How does an antibody hold a surface on which charged and greasy side chains lie close together? Covering hydrocarbon is generally favorable, but covering a charge strips away its water, a cost that a polar partner has to repay. The site considered here, on the KHA domain of the probable potassium channel AKT5 from Arabidopsis thaliana, poses this problem with a mixture of acidic, basic and aliphatic residues.

The target sequence is: VGGVYPARVTISGEASSSGKVVKLPDSLEELIEIGEKKLGFVATKILSREGAEIDDIRIIRDGDFLLLLKVS

The starting binder is an antibody Fv with these sequences: VH: EVQLVESGGGLVQPGGSLRLSCAASGFTISDFYMNWVRQAPGKGLEWVGEIRTKAKSYTTHYAESVKGRFTISRDDSKNSLYLQMNSLKTEDTAVYYCARRPLFQTSSGLFSFALYPWGQGTTVTVSS VL: DIVMTQTPLSLSVTPGQPASISCKSSQSLVDSNGYTYFNWVLQKPGQSPQRLIHEAKNRSSGVPDRFSGSGSGTDFTLKISRVEAEDVGVYYCMQNLELPTFGQGTKLEIK

The predicted pose of the binder on its target:
């Protein structure tokens, strides 16, 4: 898969939103920071569209939809 | 554009007291462990202490050099962090920074991220 | 407390040449999830500290690609492939596995 664009993902604070496309970073810390800049809050939980918890950047693939949530 | 701004520094005599404040904007501190770090003139960074969240009962931890003399508190409703410094010594002379420790809670555990952001610092001079 | 030991404590580099800074921790900084609680922090002259590298290898936002971090467990290295004048300052390693602690700092100067 060499020679293709870096992975891109869609992030959103709401499951029903079309979200925002961003470059997939190399760490969860960076992903949460991107979410803060784009969505306006610091996520404390990341879910797939299917509702599975994501806690490892390495399992995120190109084209994934990531639901970033603040859960108290 | 998260930001931290310290205030309350100044000149104080040994044995005196001083209270520092740290105002946060662009995020709510209630979700984060908050830290004080200091730097004596010409010296390196020294962690001073940390206060945890409501979920952790606001527990505090301190460097041995300040234990018993310094007290960290927070007011989540005012989005502010405080450092009460008592029985000050000349070796407490430093620039004092506040810094946020971001956290990410999962069902498998709590991730602790690098200190970010850092404030611009407030200077405390303890001199007779 | 986890002790962080930096070497060298001072470094003088000709512009355009590489630089390397080492940091050792008194215990492993990797947790059971594989996360490495190790960071590099830069303090430029007259400025507050700023994050540089997180999770041992990841450049923080705005950090040029001439900076790279490496290492595992207890031994970590920061490299600058071509030092520039703006890189002067004091570099600190830092752990956040437990209550944060810092290395002694490495002062980088241009000669």
């Amino acid at each position: 898969v060499g020679g293709v664009y870096p992975a891109r993902v869609t992030i959103s604070g709401e499951a029903s939103s079309s979200g925002k496309v961003v470059k997939l970073p190399d760490s969860l810390e960076e992903l949460i920071e991107i979410g803060e800049k784009k969505l306006g809050f610091v996520a404390t939980k990341i879910l797939s569209r299917e509702g599975a918890e994501i806690d490892d950047i390495r399992i995120i693939r190109d084209g994934d939809f990531l639901l970033l949530l603040k859960v108290s | 554009e998260v930001q931290l701004v310290e205030s309350g520094g100044g000149l104080v005599q040994p044995g005196g007291s001083l209270r520092l404040s740290c105002a946060a904007s662009g995020f709510t501190i209630s979700d984060f462990y908050m830290n004080w770090v200091r730097q004596a003139p010409g010296k390196g960074l020294e962690w001073v202490g940390e206060i945890r969240t409501k979920a952790k009962s606001y527990t505090t931890h301190y460097a041995e050099s300040v234990k018993g003399r310094f007290t960290i508190s927070r007011d989540d409703s005012k989005n502010s962090l405080y450092l009460q410094m008592n029985s000050l010594k000349t070796e407490d002379t430093a620039v004092y920074y506040c810094a946020r420790r971001p956290l990410f809670q999962t069902s498998s555990g709590l991730f602790s991220f690098a200190l970010y952001p850092w404030g611009q610092g407030t200077t405390v001079t303890v001199s007779s | 407390d986890i002790v962080m030991t930096q070497t060298p404590l001072s470094l003088s580099v000709t512009p355009g040449q590489p630089a390397s800074i080492s940091c050792k921790s008194s215990q492993s900084l990797v947790d059971s999830n594989g996360y490495t609680y190790f960071n590099w922090v830069l303090q430029k002259p007259g400025q507050s500290p700023q994050r540089l590298i997180h999770e041992a290898k990841n450049r923080s936002s705005g950090v040029p690609d001439r900076f790279s971090g490496s290492g595992s467990g207890t031994d970590f290295t920061l490299k600058i492939s071509r030092v520039e004048a703006e890189d002067v300052g004091v570099y600190y390693c830092m752990q956040n596995l437990e209550l944060p602690t810092f290395g002694q700092g490495t002062k980088l100067e241009i000669k």

Binder residues are marked HC for the heavy chain or LC for the light chain, and numbering runs sequentially along each chain rather than by an antibody scheme. Every structure, and every verdict on whether a mutation strengthens, weakens or preserves binding, is computed rather than measured. Each mutant is made from and compared with the template, meaning the best design so far.

Would HC T106Y be expected to hurt the binder's grip on the target? No, the mutant is predicted to fare just as poorly as the template. The starting design has no reliable placement on the target, and exchanging this small CDR-H3 threonine for a large aromatic residue does not supply one. The mutation is dropped.

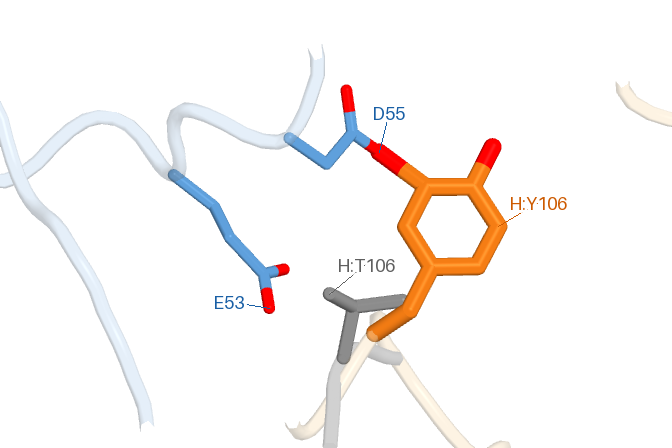
HC T106Y is shown with target E53 and D55, with the old side chain in gray, the new one in orange and target residues in blue. The close-ups each come from a single predicted structure, whose polar contacts are dashed; the text goes by what most predictions agree on, which may be fewer bonds.

Is the antibody a worse binder after LC N58K? No, predicted binding is equally poor. Lysine adds a positive charge to CDR-L2, which might suit an acidic surface, but the binding mode remains uncertain and no contact can be assigned. The template keeps its asparagine.

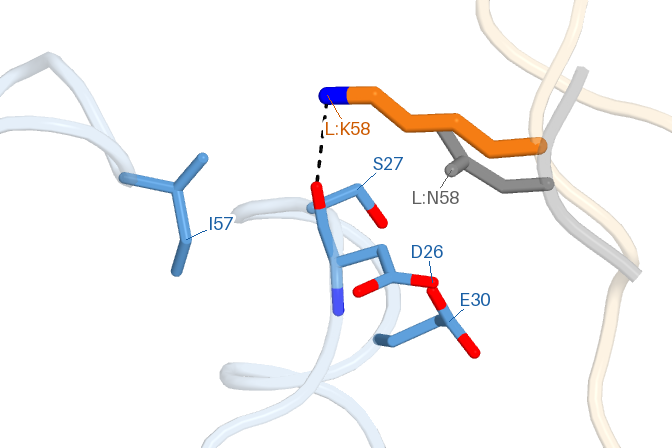
LC N58K is shown with target D26, S27, E30 and I57.

Does HC D31E lose or gain affinity relative to the template? Neither, according to the prediction. Glutamate extends the same negative charge in CDR-H1 by one methylene, and the antibody still does not settle into a trustworthy orientation. Aspartate stays.

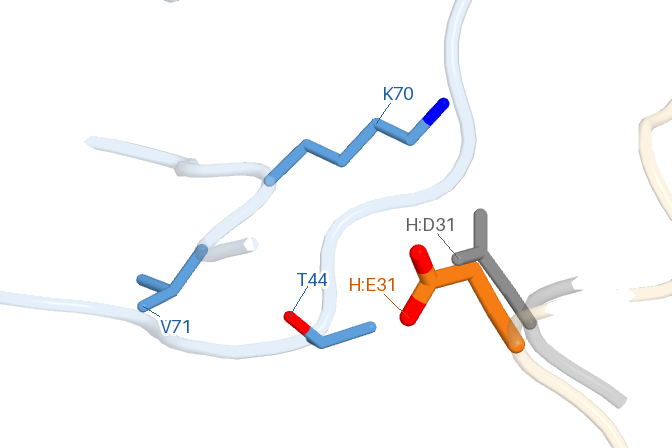
HC D31E is shown with target T44, K70 and V71.

True or false: HC F32W would boost affinity for the target? False; computed binding stays at the same poor level. A broader aromatic ring in CDR-H1 leaves the complex as ill defined as before, so the mutation is set aside.

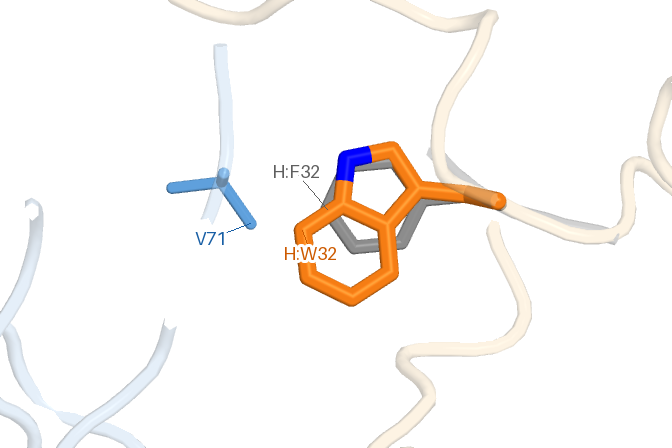
HC F32W is shown with target V71, with the old binder superimposed on the new pose.

How is binding affected by HC F113K? It isn't, really: the prediction remains poor. Replacing a CDR-H3 ring with a flexible cation is a big chemical change, yet neither version docks convincingly, and the template stands. A tie of this kind says little about what the position would prefer in a formed interface.

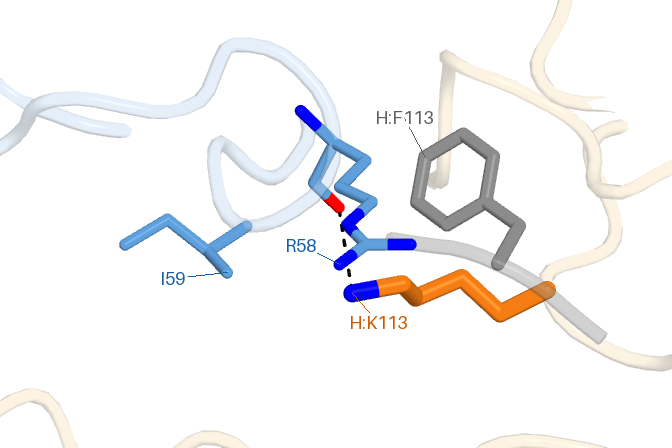
HC F113K is shown with target R58 and I59, with the old binder superimposed on the new pose.

Is HC F111R a neutral change as far as binding goes? No, it is predicted to be highly beneficial. The antibody now takes up a defined position, in which this CDR-H3 arginine hydrogen bonds to the backbone of target D55. Phenylalanine has no side-chain donor, whereas arginine carries several on a long tether. That bond, perhaps helped by a positive charge near an acidic surface, plausibly anchors the loop. This mutant becomes the template.

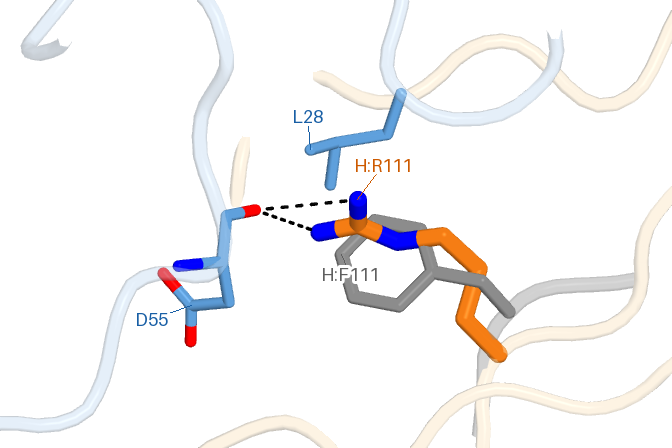
HC F111R is shown with target L28 and D55.

Would HC L103T weaken the binder's hold? No, it is expected to improve it slightly. The CDR-H3 leucine only grazes target A43 and T44, and threonine just brushes target T44. Such marginal contacts do not explain the gain, though a smaller, more polar residue may suit a position that buries so little against the target. The mutation is carried forward.

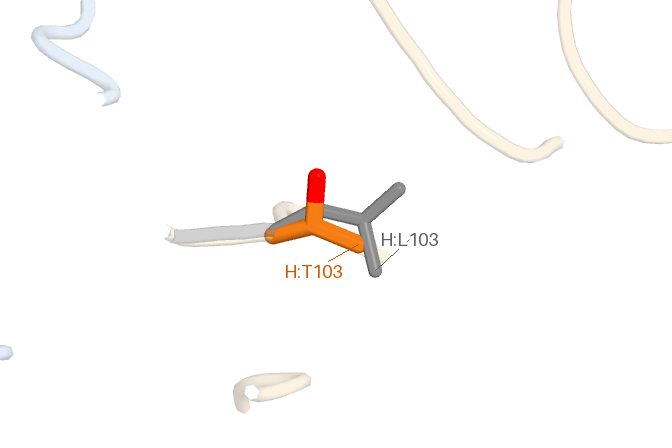
HC L103T is shown with no target residue near enough to be drawn.

Does the antibody bind worse than the template after HC S107L? No, modelled binding is about the same. Both residues at this CDR-H3 position make a backbone hydrogen bond to target D55, and leucine also rests against target E53. Elsewhere, HC V2 meets target E36 and HC F113 meets target L28. The added packing brings no net benefit, a reminder that more contact need not mean a better design. Serine stays.

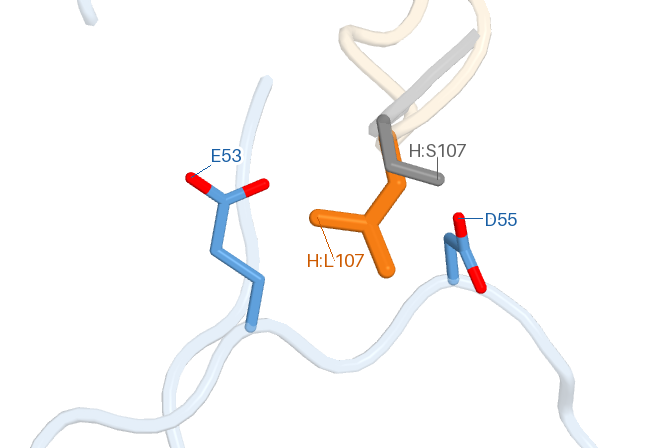
HC S107L is shown with target E53 and D55.

Is affinity lost or gained with LC N58Y? A little is gained, in the prediction. Asparagine in CDR-L2 lies against target S27, while tyrosine spans both D26 and S27 of that target loop. The flat ring probably covers the loop more fully, with a hydroxyl that tolerates its polar surroundings. Tyrosine enters the template.

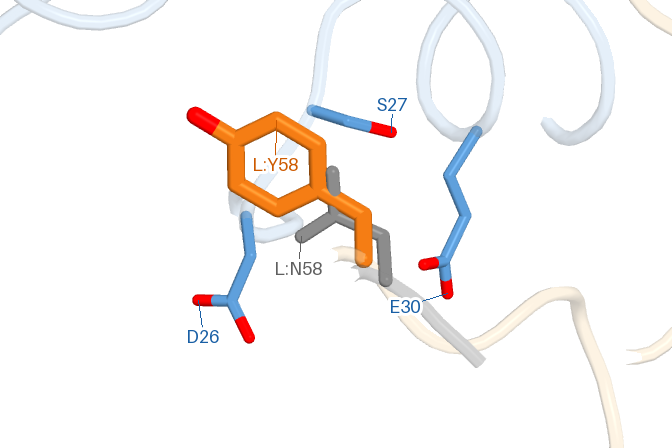
LC N58Y is shown with target D26, S27 and E30.

True or false: LC Y58H would raise affinity? False; predicted affinity stays level. Histidine covers target D26 and S27 as tyrosine does, suggesting that either polar ring can serve. HC Q105 also reaches target V71, and new hydrogen bonds join HC S107 to target D55 and LC Y35 to target E29, without changing the verdict. The template keeps tyrosine.

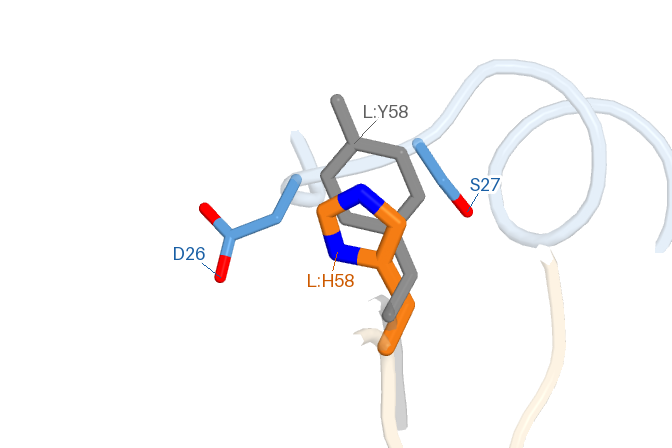
LC Y58H is shown with target D26 and S27.

What does HC F113R do to binding? Very little, as computed. Phenylalanine leans on E29 and I32 in the target helix. Arginine keeps the contact with target I32 and forms a salt bridge with target E29. Meanwhile HC A114 loses its backbone hydrogen bond to that glutamate, and HC S107 gains a hydrogen bond to target D55. These exchanges appear to cancel, and the mutation is not retained.

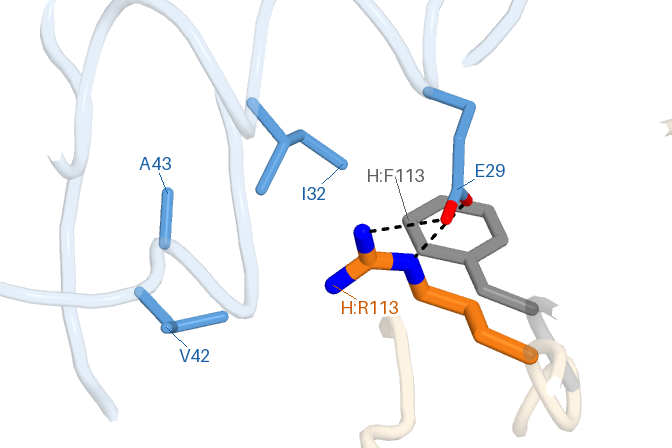
HC F113R is shown with target E29, I32, V42 and A43.

Is HC R100L neutral for binding? No, it is predicted to be severely detrimental. This CDR-H3 arginine forms a salt bridge with target E36, whereas the shorter, uncharged leucine finds no lasting contact. HC Q105 also comes away from target K45. New contacts from HC V2 to target E36 and from HC D31 to target S72 fail to compensate, which points to the charge pair as an important support. Arginine stays.

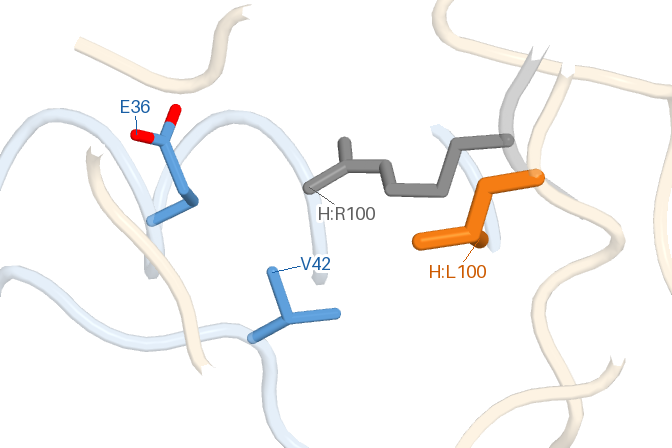
HC R100L is shown with target E36 and V42.

Would HC F104M hurt the binder's grip? Yes, it is expected to weaken binding. This CDR-H3 phenylalanine nestles among target L28, I32, T44, K45, I46 and D55. Methionine keeps the other contacts but loses target T44 and K45, so a slender, flexible chain probably fills the space less well than a ring.

The salt bridge from HC R100 to target E36 and the backbone hydrogen bond from HC A114 to target E29 also disappear. Gains that include hydrogen bonds from HC Q105 to target K45 and from HC T106 to target E53 do not make up the difference, and the mutant is discarded.

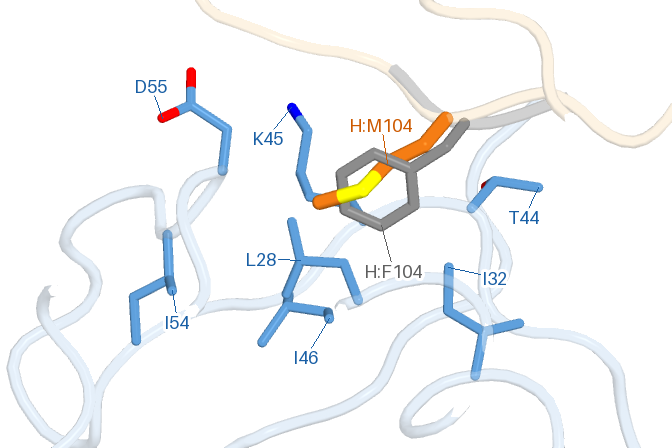
HC F104M is shown with target L28, I32, T44, K45, I46, I54 and D55.

Is the antibody a worse binder after LC H54Y? Yes, it is predicted to bind far worse. This framework histidine hydrogen bonds to target S27 and sits against target E29. Tyrosine preserves both interactions and adds packing on target S27, so the local contacts do not explain the loss. Farther away, although some contacts are gained, HC F104 loses target L28 and HC R111 loses its bond to the target D55 backbone. The larger ring may shift the antibody enough to disturb CDR-H3. Histidine is retained.

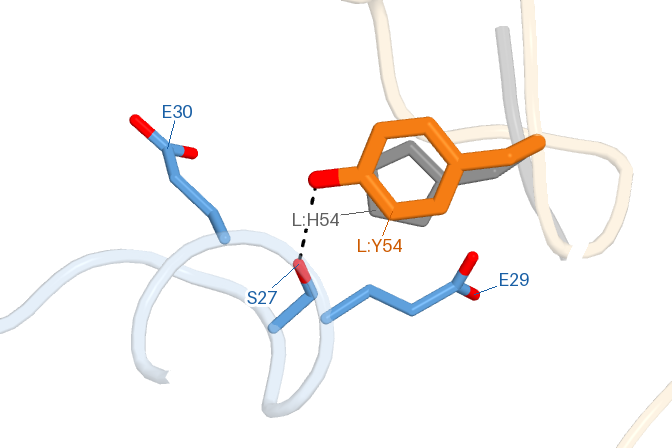
LC H54Y is shown with target S27, E29 and E30.

Does HC F113Y lose or gain affinity relative to the template? It makes a slight computed gain. Tyrosine keeps the ring against target E29 and I32, and LC Y35 picks up a hydrogen bond to target E29. That bond also appears in mutants that do not improve, so it is an incomplete explanation. A somewhat more polar ring may simply suit this border between a carboxylate and an aliphatic side chain. The mutation is carried forward.

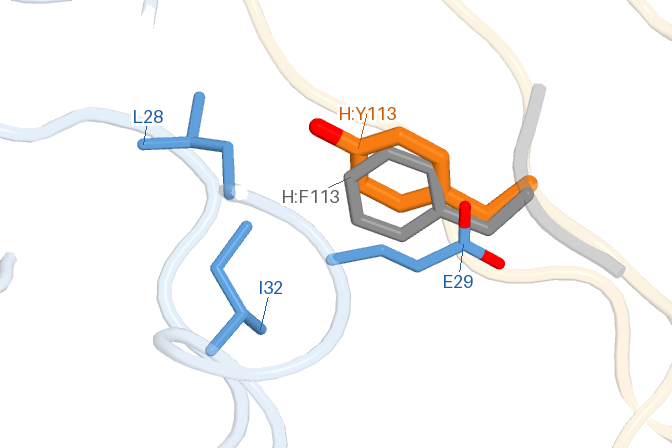
HC F113Y is shown with target L28, E29 and I32.

True or false: HC F104Y would boost affinity? False; predicted affinity falls sharply. Tyrosine retains the ring's contacts with target L28, I32, T44, K45 and I46, and it hydrogen bonds to the backbone of target I46 and I54. However, it no longer packs against target D55, and HC S107 loses its backbone hydrogen bond to that residue. Dehydrating the hydroxyl and making room for it probably cost more than the new bonds return. Phenylalanine stays.

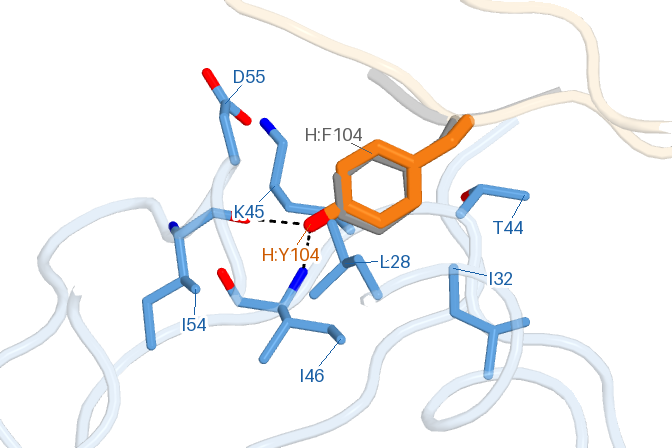
HC F104Y is shown with target L28, I32, T44, K45, I46, I54 and D55.

How is binding affected by HC F32I? Positively, in the prediction. Both CDR-H1 side chains rest against target V42, but the compact, branched isoleucine may fit the valine more comfortably. A salt bridge also forms between LC R51 and target E29, so part of the benefit could come from an adjustment across the interface. This mutant becomes the template.

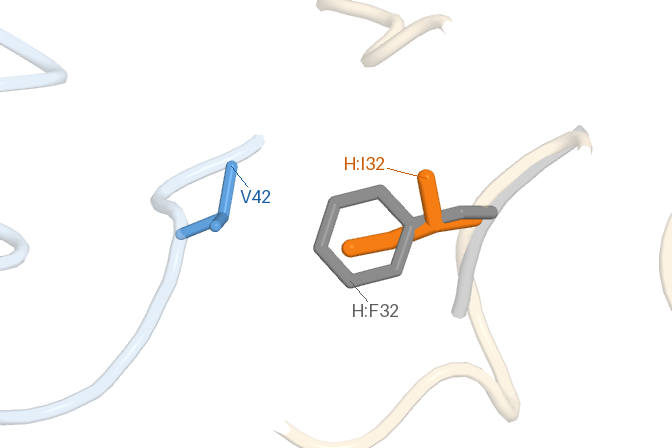
HC F32I is shown with target V42.

The best design overall combines HC F32I/L103T/F111R/F113Y with LC N58Y. It is predicted to bind far better than the start, although its modelled interface carries only moderate confidence.

Its sequences are: VH: EVQLVESGGGLVQPGGSLRLSCAASGFTISDIYMNWVRQAPGKGLEWVGEIRTKAKSYTTHYAESVKGRFTISRDDSKNSLYLQMNSLKTEDTAVYYCARRPTFQTSSGLRSYALYPWGQGTTVTVSS VL: DIVMTQTPLSLSVTPGQPASISCKSSQSLVDSNGYTYFNWVLQKPGQSPQRLIHEAKYRSSGVPDRFSGSGSGTDFTLKISRVEAEDVGVYYCMQNLELPTFGQGTKLEIK

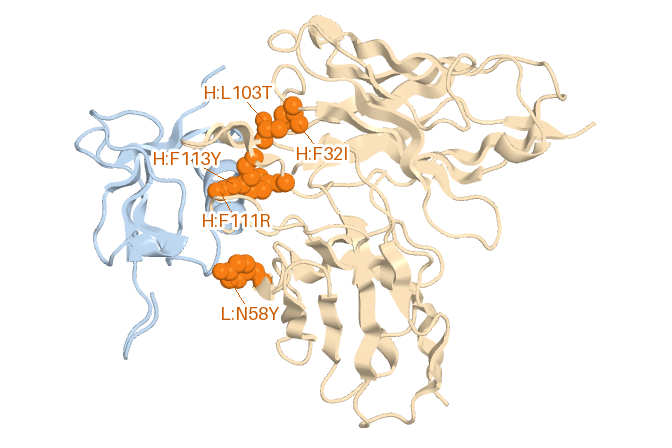
The whole final complex is shown with the target in pale blue, the binder in pale orange and the side chains that differ from the start as orange spheres.

For this target, the predictions favor a hydrophobic ring surrounded by well-placed polar partners, mostly from CDR-H3. Phenylalanine at HC 104 fits among target L28, I32 and I46, arginine at HC 100 pairs with target E36, and arginine at HC 111 reaches the target D55 backbone. Backbone hydrogen bonds from HC Q105 to target T44 and from HC S107 to target D55 accompany them.

Around this core, the predictions favor a branched aliphatic residue at HC 32 and, more mildly, threonine at HC 103, tyrosine at HC 113 and a polar ring at LC 58. Histidine suits LC 54, beside target S27. The final model also pairs LC R51 with target E29 and E33, and HC D31 with target K70, though no mutant isolates the worth of those salt bridges. The changes to avoid are removing the charge at HC 100, enlarging LC 54 to tyrosine, and giving HC 104 either a flexible chain or a hydroxyl, even when the replacement offers new hydrogen bonds.